# Nanobody side chains at the surface of an Apibacter DUF1508 protein

The site on this DUF1508 domain-containing protein from Apibacter mixes acidic side chains with aromatic and aliphatic ones, spread across strands and loops. A binder has to cover the nonpolar surface while leaving nearby charges either a partner or access to water.

Target sequence: MFEIFKDKEGAFFFRLKEKNGQIILESDGYTQKTNCQKGISSVKRNSKNEDRFEVKQASNKKWMFSLKSGNGQLVGTSSYFDSETDAKNGVRTVMKTAPVSETVDLSK

Starting nanobody (VHH): QLQLVESGGGLVQAGGSLRLSCTASGSTRRMGWFRQGPGKEREFVAVISVNSGITNYVDSVKGRFTISRDNAKNTLYLQMNSLKSEDTAVYYCAARLFGEINYRYWGKGTRVTVSS

Structure prediction before any mutation:
């Protein structure tokens, strides 16, 4: 399930939650809600293509993945994982769940 | 635990400029500058998303202050131009991590005094 929220500083974000409530993918910030909604649509489209994901080791030695659009723009980033295998499993989870996830707008 | 260390505060004349720095000991997702003036509540000044560089500013500083970040040094900056006496405050660096809505990590602050 995608959630849209607005922080106290006025930026809009989306996050993708699994059924267990864990957040697996989060956007950066958007100044406008409509752009945040377009970001969710971009995740749904691009998550169907495994080549749009990049699994990498972060500077803290943990693993993560990012999802990019076809033109290379960053659309979302994952939580940190203890292993490359766990990050790759996270990619598969996003690929399965994101295209079919509903959106809940928690912004006011 | 994530540590944030501010520097660059000081005394400056109105119309002058000052650059604040904040070094983070670990990875962050969004960072910002907040300030607390004498007898006032802490207010947001400027925030930046670490990965995209998308920023937001409080209206009173738009066009005068610029937030930026050096990802290689894990360092946040605030360039303050055209300073006014109402900018006098303790400036705090703050950060939040993945999945957090609110800023949870705070530096000790650096004092900025703008004299006429």

Structures and outcomes alike come from computational prediction, with nothing measured at the bench. Numbering runs sequentially along each chain and follows no antibody scheme. Each design makes one edit to the parent sequence, meaning the best binder so far.

## 1. R96G

What happens when binder Arg96 becomes glycine?

Prediction: The design scores below the parent sequence. Arg96 forms a salt bridge with target Asp7 and lies against target Phe13. Glycine has no side chain for either job, a likely reason for the drop, though the variant has no reliable pose. Arg96 stays.

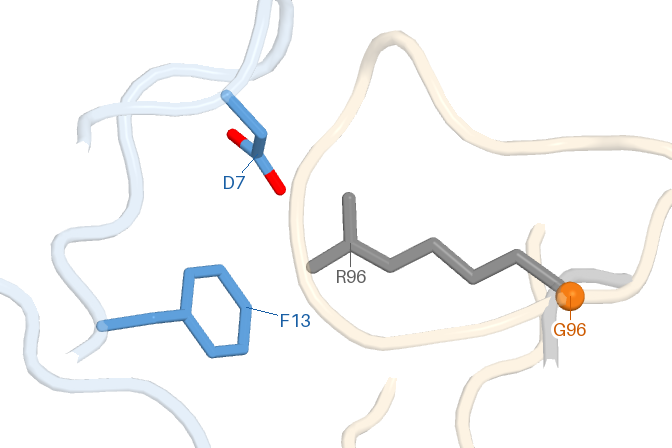
R96G, overlaid on the parent's pose, with the old side chain gray, the new residue orange and target Asp7 and Phe13 blue. These views use one predicted model apiece and draw its polar contacts as dashes; the text counts only contacts that most of the models share.

## 2. Y103R

How does arginine fare in place of binder Tyr103?

Prediction: It scores below the parent sequence, so Tyr103 remains. The tyrosine rests against target Glu9. Arginine might seem a natural partner for that acid, but the complex cannot be modelled with confidence. The ring's shape may count for more than an opposite charge.

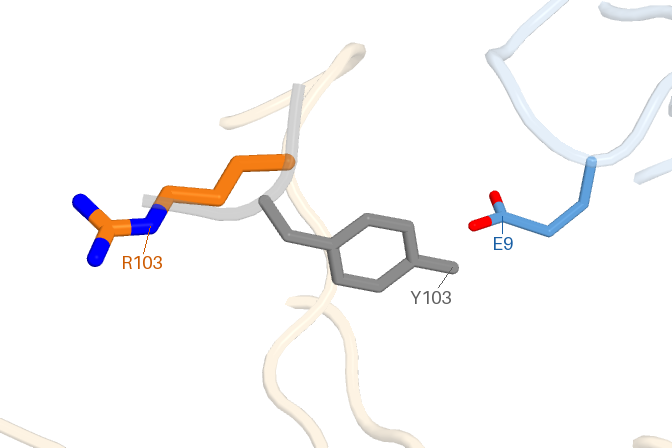
Y103R beside target Glu9.

## 3. F98Y

What does adding a hydroxyl to binder Phe98 do?

Prediction: Tyrosine scores below phenylalanine and is set aside. Phe98 nestles among target Ile23, Ile24, Leu25, Glu26, Ser78 and Ser79. A hydroxyl may be hard to fit or bury in this partly hydrophobic patch, although the variant's placement is uncertain.

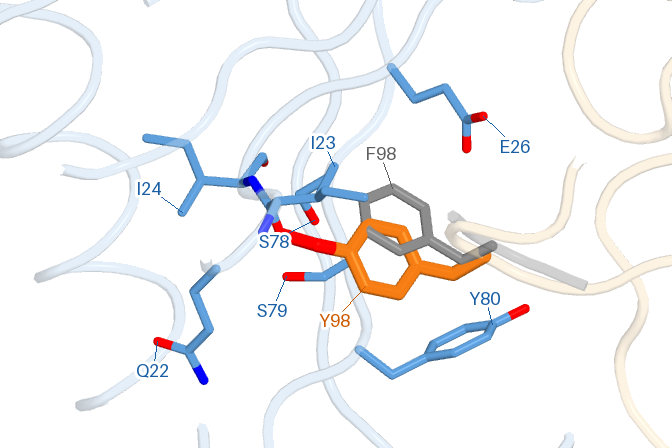
F98Y among target Ile23, Ile24, Glu26, Ser78 and Ser79.

## 4. I54Q

How does glutamine compare with binder Ile54?

Prediction: This design scores above the parent sequence, and I54Q is carried forward. Isoleucine only grazes target Gly29, whereas glutamine settles against it, perhaps because its longer, flexible side chain reaches further. Binder Ile101 also gains contact with target Arg15.

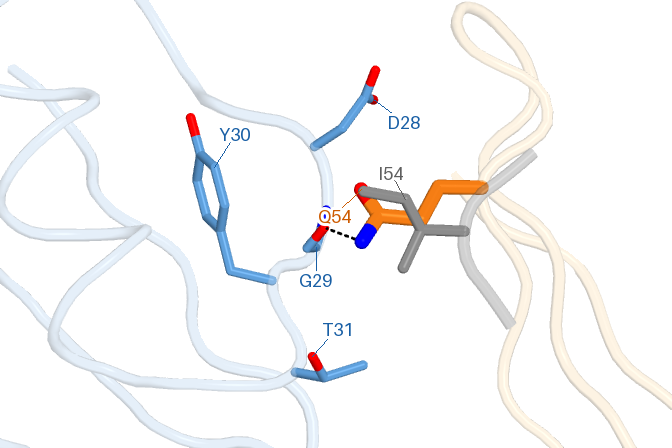
I54Q near target Asp28, Gly29, Tyr30 and Thr31.

## 5. I101T

What follows when binder Ile101 becomes threonine?

Prediction: The two score about level, and Ile101 is retained. Threonine still touches target Phe5 and replaces packing against target Arg15 with a hydrogen bond, plausibly an even trade. Elsewhere, binder Ser27 stops packing against target Tyr80.

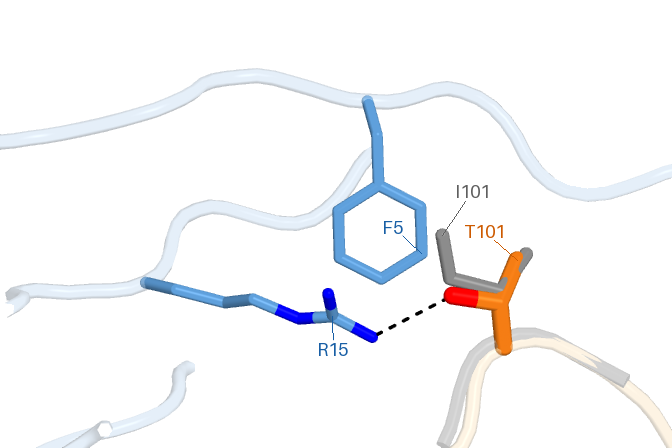
I101T with target Phe5 and Arg15.

## 6. R29Y

What is the effect of tyrosine in place of binder Arg29?

Prediction: The design scores on a par with the parent sequence, which stands. Arginine's hydrogen bonds to target Thr77 and the Ser78 backbone give way to ring packing against target Glu26.

Other shifts may cancel out. Binder Arg30 gains a salt bridge to target Glu9, and binder Asn51 reaches target Met64 and Tyr80. Meanwhile, binder Phe34 and Ser52 lose contacts with target Glu9 and Asp28, respectively.

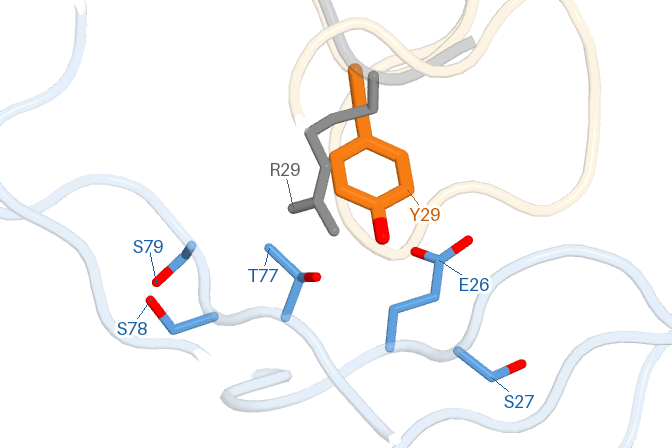
R29Y near target Glu26, Thr77 and Ser78.

## 7. F98Q

How does the binder fare with glutamine replacing its Phe98?

Prediction: It scores far below the parent sequence, and no dependable pose emerges. A flexible, polar amide is probably a poor substitute for the ring that covers target Ile23 and Leu25. Phe98 is kept.

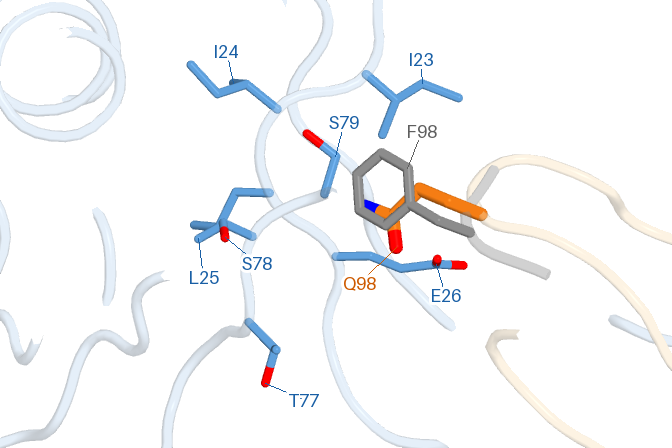
F98Q among target Ile23, Leu25, Glu26, Ser78 and Ser79.

## 8. R29Q

What if binder Arg29 becomes glutamine?

Prediction: Glutamine scores below arginine and is dropped. It merely brushes target Thr77, giving up the hydrogen bonds to that residue and the target Ser78 backbone. Binder Ser27 and Ser52 also lose contacts, though binder Arg96 gains a salt bridge to target Glu26. Since tyrosine is tolerated, size and reach may matter here more than charge.

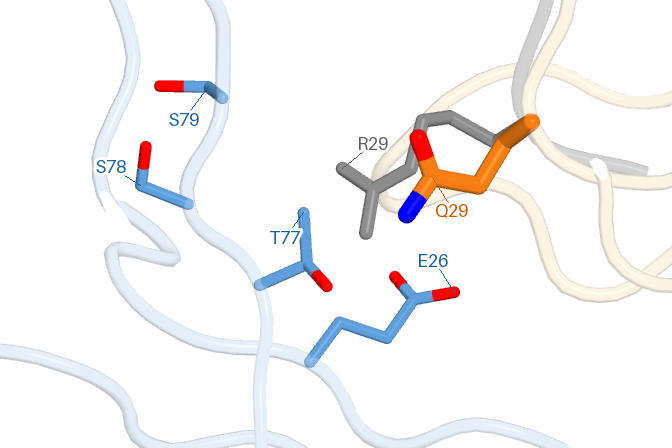
R29Q beside target Glu26, Thr77 and Ser78.

## 9. F98P

Where does proline rank against binder Phe98?

Prediction: Proline scores far below it, and the parent sequence stands. With no trustworthy pose, the cause is inferred: proline's small ring is unlikely to span the patch from target Ile23 to Ser79, and its constrained backbone may reshape the binder's loop.

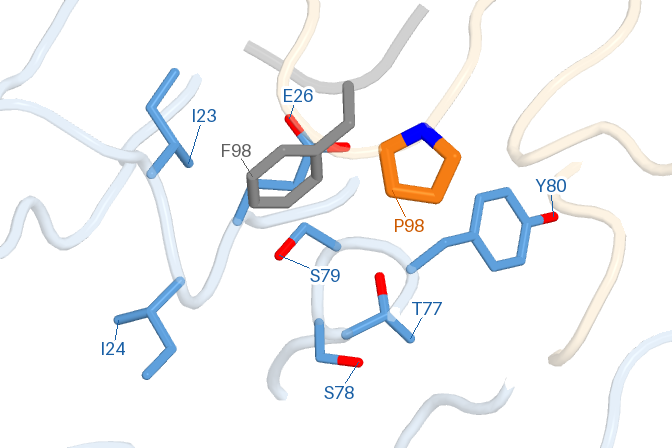
F98P near target Ile23, Glu26, Ser78 and Ser79.

## 10. S27E

What comes of changing binder Ser27 to glutamate?

Prediction: The edit scores above the parent sequence and is carried forward. Serine hydrogen-bonds to target Asn60 and touches target Tyr80. Glutamate lies against both and forms hydrogen bonds with target Tyr80 and with the side chain and backbone of target Ser59. Its carboxylate appears well matched to these loop donors.

Binder Arg29 also trades its hydrogen bond to target Thr77 for one to Tyr80.

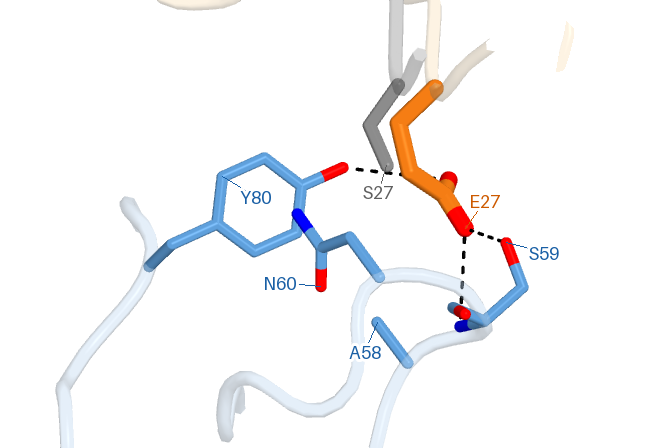
S27E with target Ala58, Ser59, Asn60 and Tyr80.

## 11. S52R

How does arginine compare with binder Ser52?

Prediction: Arginine scores above serine, so S52R joins the parent sequence. Both use their backbone to hydrogen-bond with target Asp28. Arginine replaces serine's side-chain hydrogen bond to that acid with a salt bridge and lies along target Asp28, Tyr30 and Leu74. Charge pairing and broader packing could each contribute.

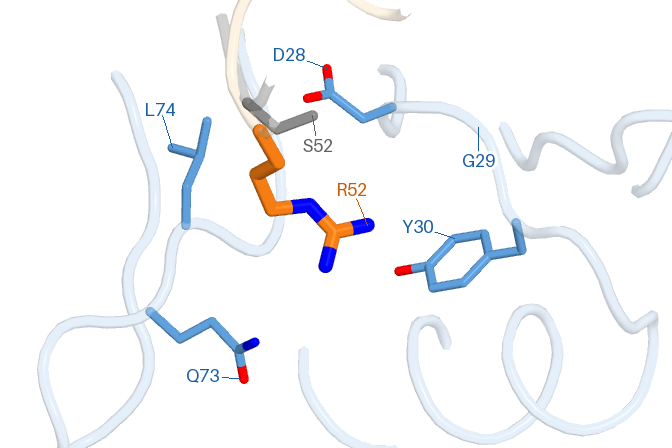
S52R beside target Asp28, Tyr30 and Leu74.

## 12. R29F

What happens with phenylalanine in place of binder Arg29?

Prediction: It scores roughly even with the parent sequence, and Arg29 stays. Here arginine makes a salt bridge with target Glu26 and hydrogen bonds to target Tyr80 and the Ser78 backbone. Phenylalanine instead leans on target Glu26 and Thr77, again suggesting that a large ring can substitute.

Among other shifts, binder Glu27 and Ser49 lose hydrogen bonds to target Tyr80 and Gly29, respectively, while binder Ser49 and Asn51 gain them to target Asp28 and Thr77.

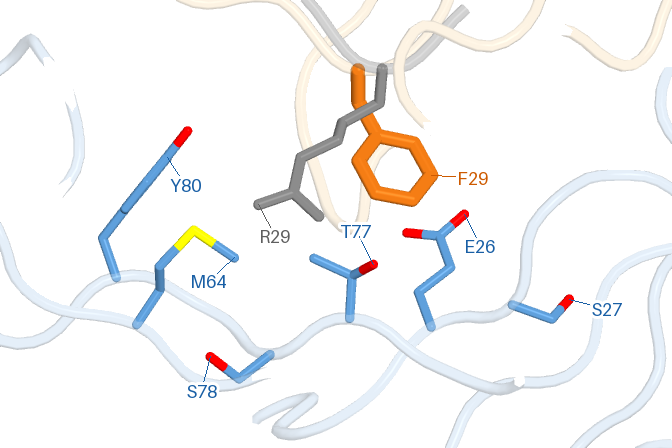
R29F near target Glu26, Thr77, Ser78 and Tyr80.

## 13. Q54R

How does arginine fare in place of binder Gln54?

Prediction: The design scores far below the parent sequence, so Gln54 remains. Glutamine sits against target Gly29 and Tyr30. Arginine keeps the Tyr30 contact and hydrogen-bonds to the Gly29 backbone, which hardly explains the drop.

The cost may lie in disturbed neighbours: binder Arg52 loses its salt bridge to target Asp28, and binder Ser49 its hydrogen bond to target Gly29, although other hydrogen bonds form.

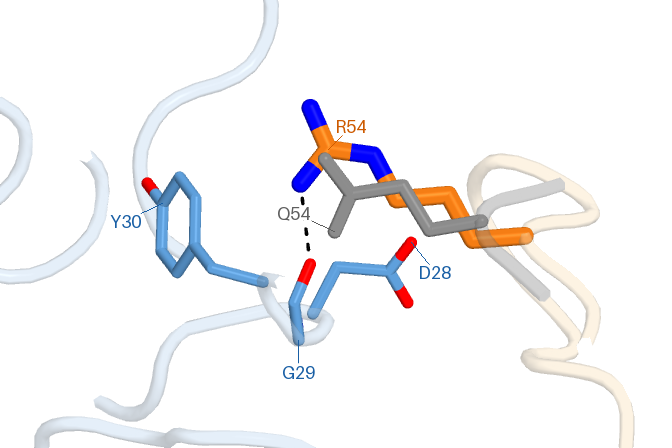
Q54R with target Asp28, Gly29 and Tyr30.

## 14. F98D

What results when binder Phe98 becomes aspartate?

Prediction: Aspartate scores far below phenylalanine and is discarded. The variant has no convincing pose. The edit likely both removes the cover from target Ile23, Ile24 and Leu25 and brings a negative charge close to target Glu26.

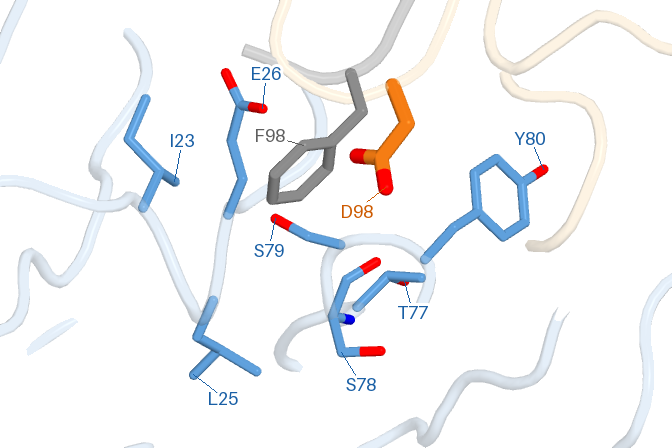
F98D among target Ile23, Leu25, Glu26 and Ser78.

## 15. Q54L

Where does leucine rank against binder Gln54?

Prediction: Leucine scores far below it, and glutamine is kept. Packing against target Gly29 and Tyr30 dwindles to a glancing touch on Gly29, recalling isoleucine. Branched aliphatic side chains seem to fit this spot poorly. Hydrogen bonds shift at binder Glu27, Ser49 and Asn51 too, but the same shifts accompany R29F without a net penalty.

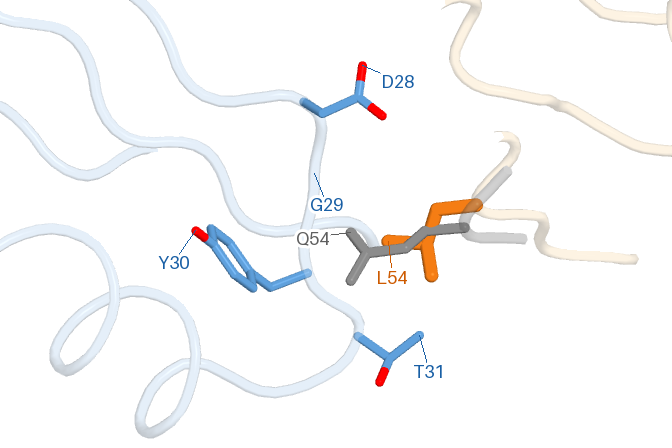
Q54L near target Asp28, Gly29, Tyr30 and Thr31.

## 16. Y103H

What does histidine do in place of binder Tyr103?

Prediction: This design scores far below the parent sequence, leaving Tyr103 in place. Tyrosine lies against target Glu9, but histidine finds no lasting contact, perhaps because its ring is too small. Binder Arg104 gains a salt bridge to target Glu9, while binder Val47 loses touch with that residue and binder Glu27 and Arg29 give up polar contacts.

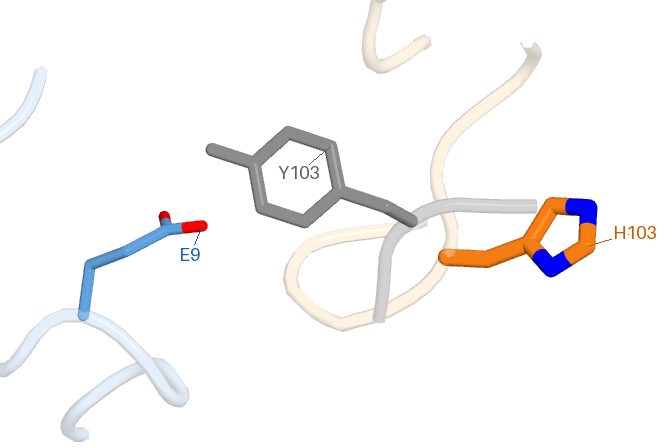
Y103H beside target Glu9.

## 17. I101Q

What if binder Ile101 becomes glutamine?

Prediction: It scores about level with the parent sequence and is not adopted. Contact with target Phe5 persists, while that with target Arg15 disappears. Binder Arg52 also loses its salt bridge to target Asp28, suggesting that this loss alone does not account for the Q54R result.

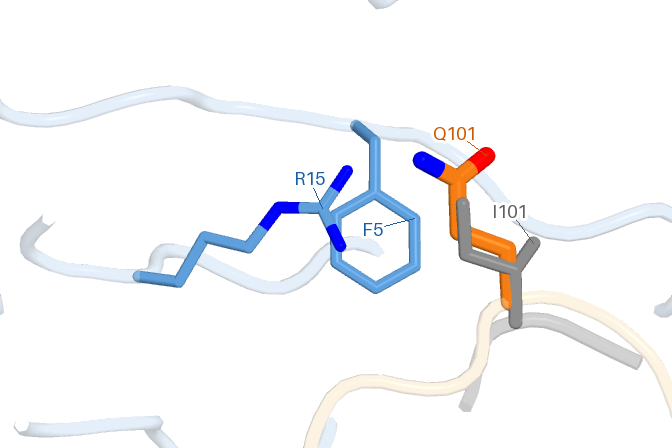
I101Q with target Phe5 and Arg15.

## What this target wants from a binder

The best design combines I54Q, S27E and S52R. It scores far above the starting nanobody, and its interface is predicted with confidence.

Its sequence: QLQLVESGGGLVQAGGSLRLSCTASGETRRMGWFRQGPGKEREFVAVISVNRGQTNYVDSVKGRFTISRDNAKNTLYLQMNSLKSEDTAVYYCAARLFGEINYRYWGKGTRVTVSS

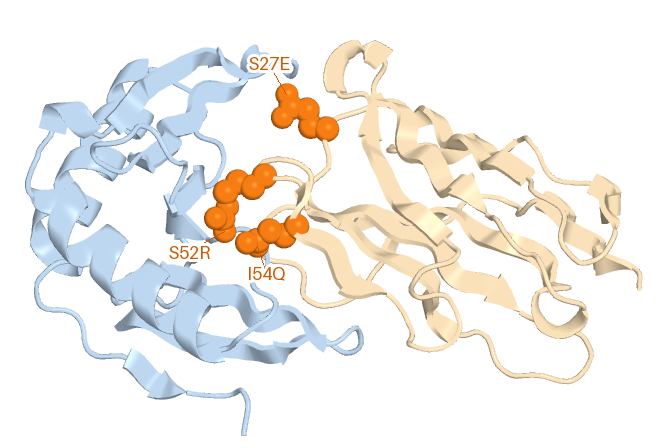
The whole final complex, with the target pale blue, the binder pale orange and the side chains that differ from the start as orange spheres.

The predictions favor an interface built around binder Phe98, whose unsubstituted ring covers the target strand from Ile23 to Glu26. Alongside it, they favor binder Arg96 paired with target Asp7, and binder Tyr103 against target Glu9.

Elsewhere on the binder, they prefer glutamate at 27 to accept hydrogen bonds from target Ser59 and Tyr80, arginine at 52 to span target Asp28, Tyr30 and Leu74, and neutral, polar glutamine at 54 against target Gly29 and Tyr30. Binder position 29 accepts arginine or a large aromatic ring, and position 101 accepts isoleucine, threonine or glutamine.

Predicted binding suffers with polar, charged or proline replacements at binder position 98, glycine at 96, arginine or histidine at 103, glutamine at 29, and arginine or branched aliphatic residues at 54. Despite the site's acids, the predictions favor added positive charge only where the side chain also fits its surroundings.